Student: A phenylalanine near the target's C-terminus stands out, with several binder side chains gathered around it. The target is an archaeal PemK/MazF family toxin from a type II toxin-antitoxin system.

Its sequence is: MERSIDYEKGDVVIFQFPFSEGEKSKKRPSLVVAKLKGNSVILCQITGQPRPDLNILELKRKEFQSGGISRDSYIRPSVLFTINKSRINYKAGKLKQEKIKEVEKELVKIFTK

The starting 78-residue minibinder is: NEKEIAKALRNSIIFLEVNGDEAEEERNGNGILTPEQQDEIADAMKELALEAGESEKRAERMKRRARRLIEKALAKMQ

Tutor: That is target F111, met by binder residues including M45, M62 and L69. Every structure and binding effect here comes from computation, not experiment.

Student: In the binder, I14 on strand 1 grazes target L80 and F81, while E47 on helix 2 has no steady contact. What do I14→V and E47→K do to the interaction?

Tutor: They are predicted to tighten it, so this variant becomes the template for further substitutions. The pose shifts and V14 forms a backbone hydrogen bond with target L80. A smaller side chain may ease strand pairing, though neither substitution is isolated.

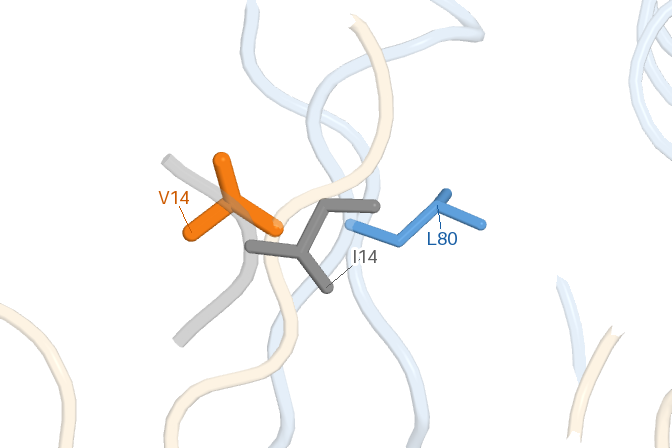
I14→V near target L80, with the old binder overlaid on the new pose, the old side chain gray, the new orange and target residues blue. In every panel, a dashed line is a polar contact in that particular model; the description keeps to bonds found in a majority of the models.

Student: Binder F15 on strand 1 rests against target L80 and F111; N28 on strand 2 has no steady partner. Are F15→R and N28→Y an improvement?

Tutor: No, a predicted regression. The pose shifts, R15 only brushes target V79, L80 and F81, and Y28 finds no partner. Binder L16 loses its hydrogen bond to target T82. Uncompensated loss of aromatic packing may be responsible.

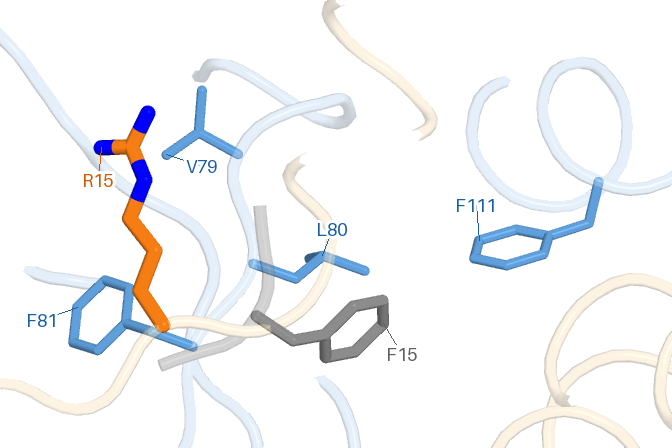
F15→R with target V79, L80, F81 and F111.

Student: Would A8→Q and I41→K loosen the hold? A8 on helix 1 has no lasting contact; I41 on helix 2 meets target L36 and T82.

Tutor: Yes, the modelled hold loosens. Q8 stays free, and K41 merely skims target L36, I42 and T82. A charge probably suits that largely nonpolar patch poorly.

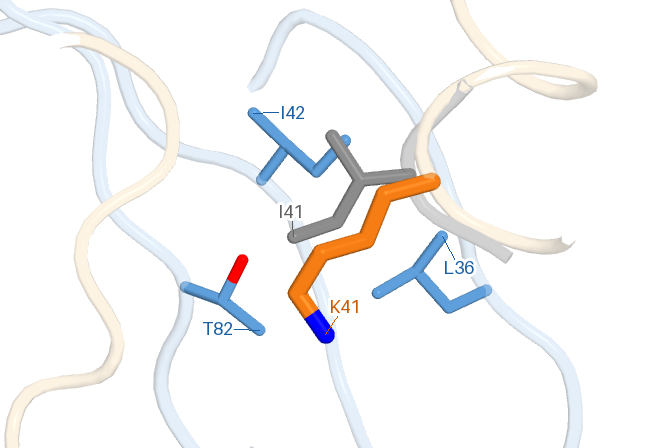
I41→K with target L36, I42 and T82.

Student: Binder V14 pairs with target L80, A23 on strand 2 grazes target P18, and I41 meets target L36 and T82. Which way would V14→H, A23→M and I41→L move binding?

Tutor: Sharply downward, in the prediction. No reliable pose emerges, so contacts cannot assign blame.

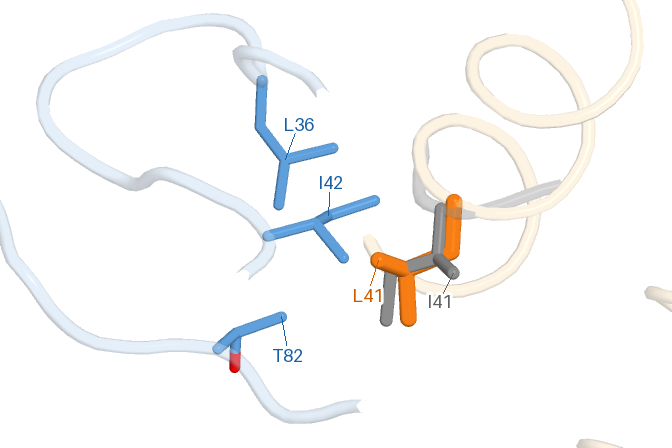
I41→L with target L36, I42 and T82.

Student: Evaluate I5→V, E25→I and R65→E: better, worse or equivalent? I5 on helix 1 touches target P52, E25 on strand 2 is free, and R65 on helix 3 lies against target F111.

Tutor: A better predicted binder, and the new template. V5 and I25 lack steady contacts, while E65 still meets target F111. In a shifted pose, binder I13 moves onto target F17 and F81, and binder V14 pairs with target T82. The realigned strand may explain the gain, but no single substitution earns credit.

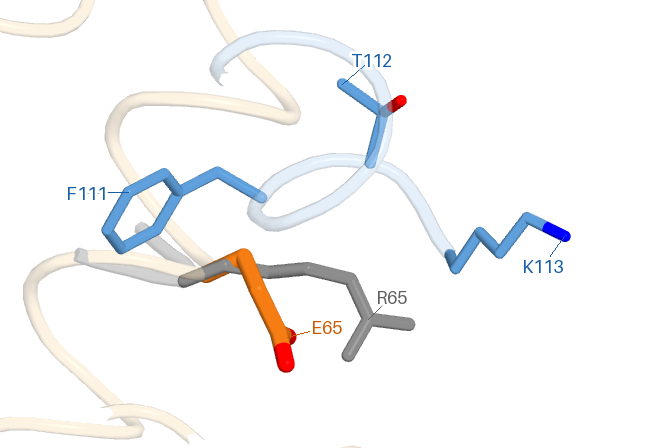
R65→E with target F111, T112 and K113.

Student: Binder E40 on helix 2 touches target L36 and hydrogen-bonds to target K37's backbone. M62 on helix 3 nestles among target L107, V108 and F111. What do E40→Y and M62→Y do?

Tutor: They greatly loosen the computed interaction, leaving no dependable pose. Either ring might be too bulky.

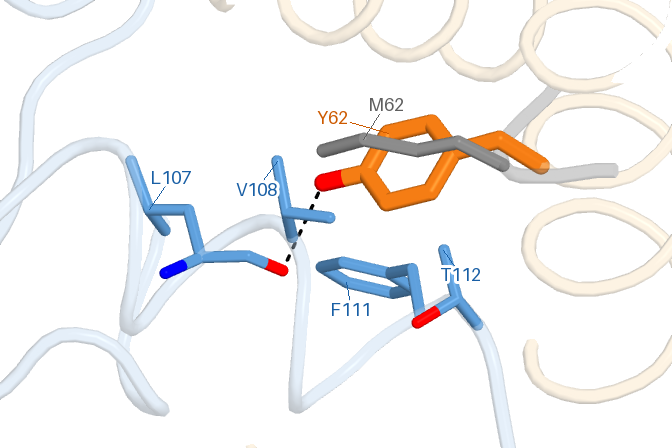
M62→Y with target L107, V108, F111 and T112.

Student: Do E17→L and A52→K improve binding? Binder E17 on strand 1 salt-bridges target R76 and touches target V79; A52 on helix 2 meets target E104.

Tutor: No, a large predicted regression. K52 reaches target E104 and K105, but L17 disengages, the pose shifts, and binder I13 leaves target F17 and F81. Losing the salt bridge and placing lysine beside lysine could both hurt.

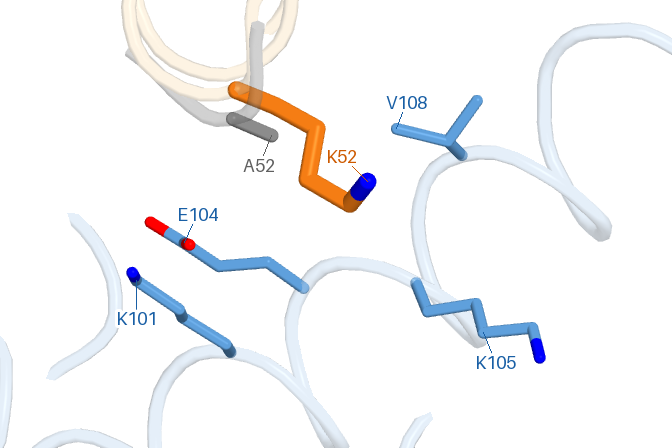
A52→K with target K101, E104, K105 and V108.

Student: Binder E40 engages target L36 and K37, and A66 on helix 3 touches target F111. Would E40→Q and A66→L loosen the hold?

Tutor: No, the expected hold is about unchanged, so the template stays. Q40 touches target K37 without the hydrogen bond. L66 meets target F111, while binder M45 moves from that ring to target I42 and L107, suggesting an even trade.

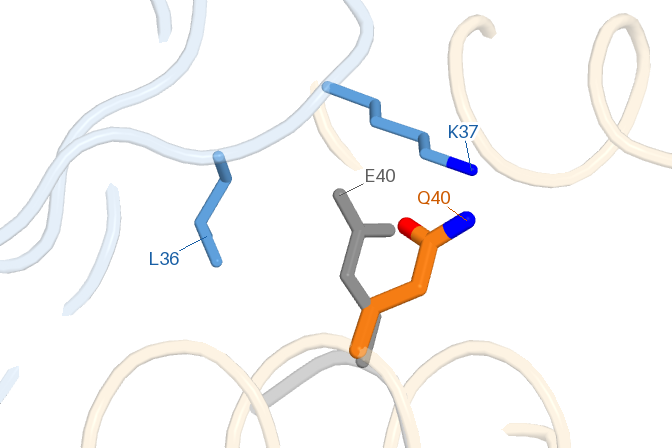
E40→Q with target L36 and K37.

Student: Binder R10 on helix 1 touches target N84; L48 on helix 2 sits among target V33, E104 and L107. Where do R10→A and L48→I move binding?

Tutor: Predicted binding stays roughly put. Both new residues keep those partners, and isoleucine plausibly fills much the same space as leucine.

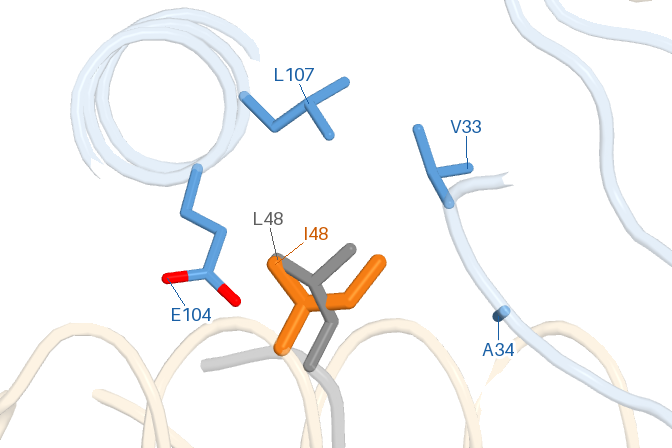
L48→I with target V33, A34, E104 and L107.

Student: Binder E51 on helix 2 salt-bridges target K9 but lies near negative target E104, which binder A52 touches. How do E51→Q and A52→H rate?

Tutor: About equivalent, as modelled. Q51 hydrogen-bonds to target K9, and H52 to target E104. Relief from repulsion may offset the lost salt bridge.

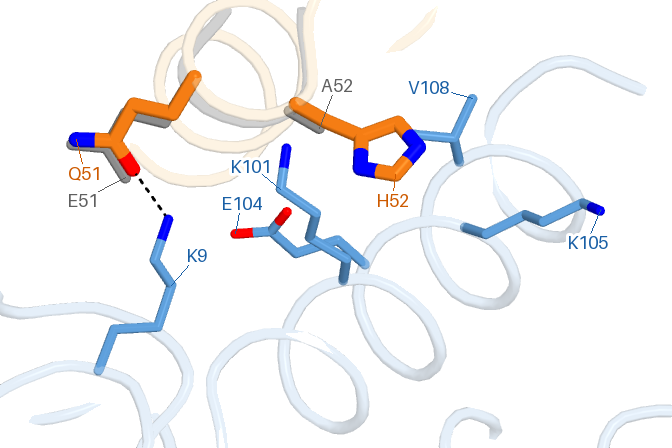
E51→Q and A52→H with target K9, K101, E104 and K105.

Student: What do R10→N and V18→T do? R10 touches target N84; V18 on strand 1 pairs with target S78's backbone and contacts target I110 and F111.

Tutor: Nothing notable; the predicted interaction holds. Neither new residue keeps a steady partner, so the contacts don't explain this tolerance.

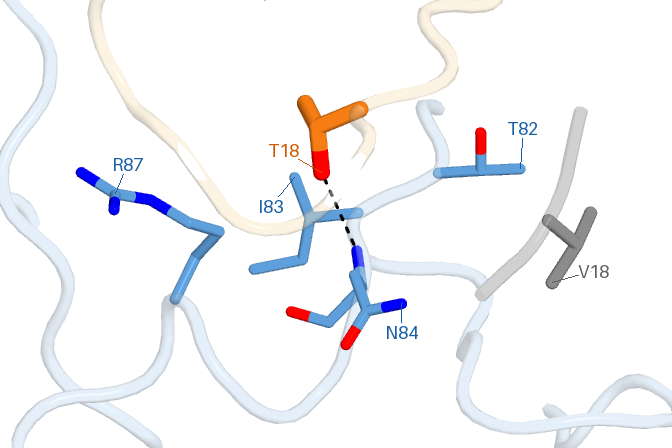
V18→T, with the old binder overlaid on the new pose and target T82, I83, N84 and R87 drawn.

Student: Binder M62 and E65 both lean on target F111, with M62 also against target L107 and V108. Are M62→E and E65→N an improvement?

Tutor: No, a severe computed regression, without a trustworthy pose. Burying a charge at position 62 is a plausible cause, though N65 may contribute.

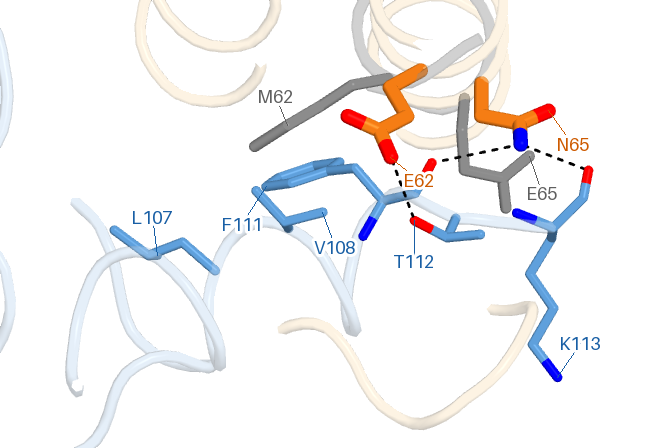
M62→E and E65→N with target L107, V108, F111 and T112.

Student: Binder F15 now lies against target F17 and F81, and N28 grazes target F17 and P18. Would F15→R and N28→Y loosen this template's hold?

Tutor: No, they tighten the predicted hold, and both carry forward. Y28 settles against target F17 and F19, and R15 lies along target V79 and F81 despite the nearby positive target R76. The same pair hurts the earlier template; the intervening pose shift probably brings tyrosine within reach of those rings.

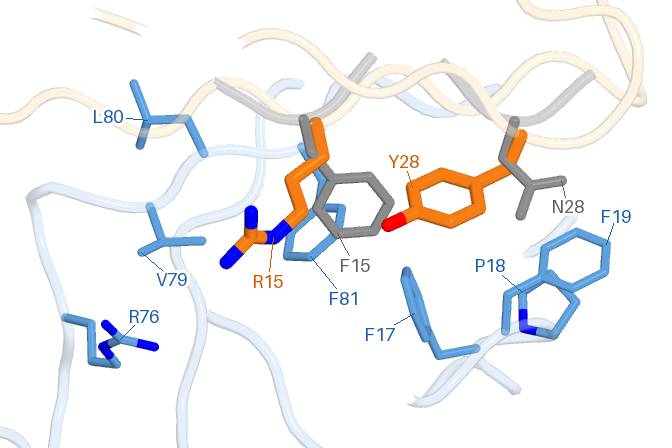
F15→R and N28→Y with target F17, F19, R76, V79 and F81.

Student: Binder R10 now skims target N84, S86 and R87, and E40 rests on target K37. Which way do R10→W and E40→I move binding?

Tutor: Steeply downward, by prediction, with no credible pose to inspect. Position 40 may need a flexible polar side chain, as the tolerated glutamine suggests.

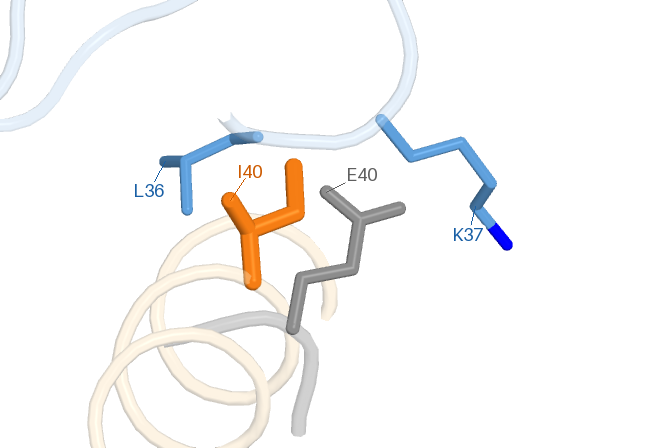
E40→I with target L36 and K37.

Student: Evaluate R10→W with I41→Y. R10 has those same faint contacts, and I41 now touches target I42.

Tutor: Roughly equivalent in predicted binding. W10 meets target S86, and Y41 keeps target I42. Tolerance of tryptophan here points toward E40→I as the previous variant's problem.

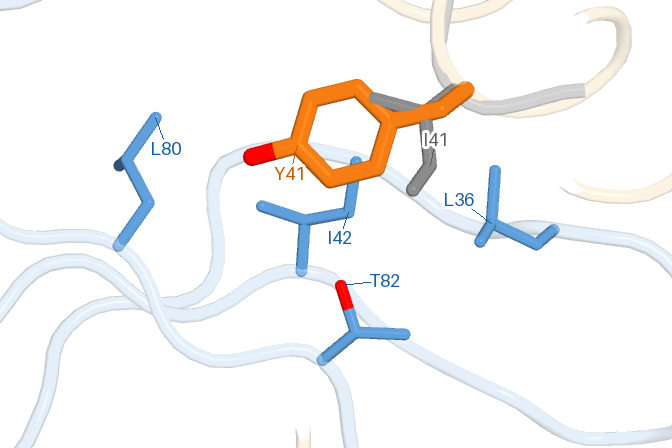
I41→Y with target L36, I42, L80 and T82.

Student: Binder L16 on strand 1 pairs with target L80's backbone, and L48 contacts target V33, E104 and L107. What do L16→Q and L48→Y do?

Tutor: They loosen the modelled interaction greatly. Y48 keeps those partners and adds target K9, but the pose shifts and Q16 disengages. A disrupted strand, an oversized ring, or both could be responsible.

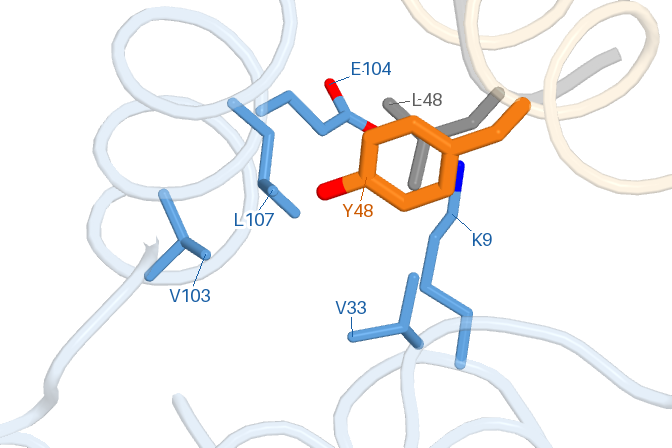
L48→Y with target K9, V33, E104 and L107.

Student: Do V18→Q and L48→W improve binding? V18 engages target S78, I110 and F111, and L48 occupies that same patch around target V33.

Tutor: No, a large predicted regression. W48 hydrogen-bonds to target V33's backbone and also reaches target A34 and F111, but the binder adopts a different pose and Q18 loses contact. The bulky ring may win local contacts at the expense of overall fit.

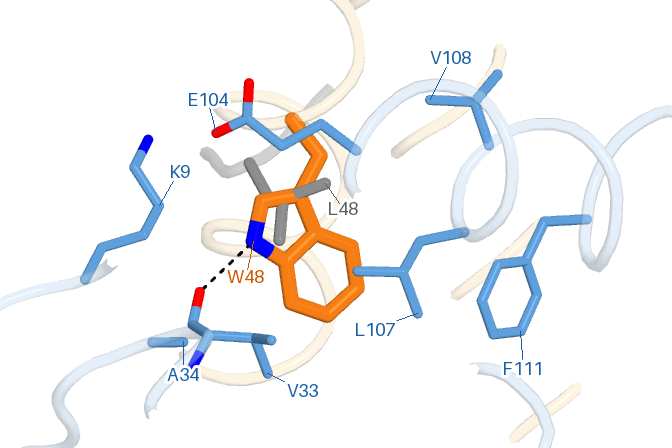
L48→W with target V33, A34, E104, L107 and F111.

Student: Would L48→K and A52→N loosen the hold? Both old residues touch target E104, and L48 also meets target V33 and L107.

Tutor: Yes, the expected hold loosens. K48 salt-bridges target E104 but leaves target L107 and sits near positive target K9; N52 touches target V108. The bridge probably fails to repay the repulsion and lost packing.

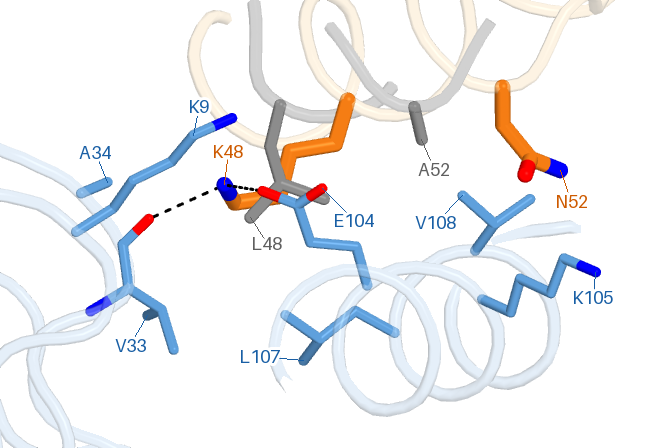
L48→K and A52→N with target K9, V33, E104, L107 and V108.

Student: Which design comes out best?

Tutor: The template carrying I5→V, I14→V, F15→R, E25→I, N28→Y, E47→K and R65→E. It is predicted to bind far better than the start, with a confidently modelled interface.

Its sequence is: NEKEVAKALRNSIVRLEVNGDEAEIERYGNGILTPEQQDEIADAMKKLALEAGESEKRAERMKREARRLIEKALAKMQ

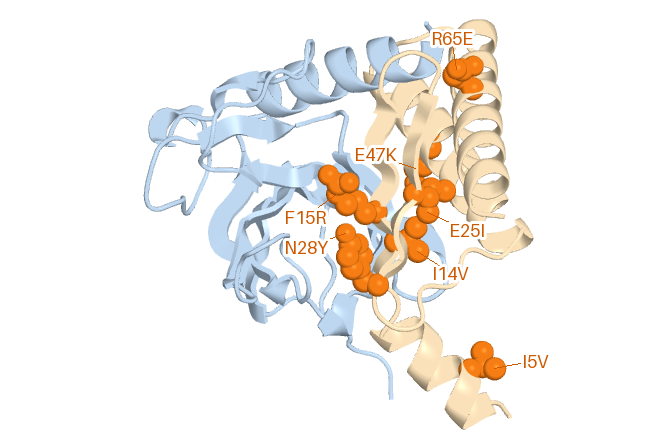
The final complex, with the target pale blue, the binder pale orange and side chains that differ from the start as orange spheres.

Student: What does this target want from a binder?

Tutor: The predictions favor a strand whose backbone at binder positions 14, 16 and 18 pairs with target T82, L80 and S78. Around it, they favor nonpolar I13 and aromatic Y28 against the patch around target F17, the long R15 side chain along target F81, and acidic binder E17 facing target R76.

On the binder's helices, they favor nonpolar M45, M62 and L69 around target F111, leucine or isoleucine at 48, an uncharged residue at 41, and glutamate or glutamine at 40. They disfavor rings or charges at 48 and 62, lysine at 41, tyrosine or isoleucine at 40, and leucine at 17 together with lysine at 52. Because substitutions come in groups, these preferences are inferences, and they can change when the pose does.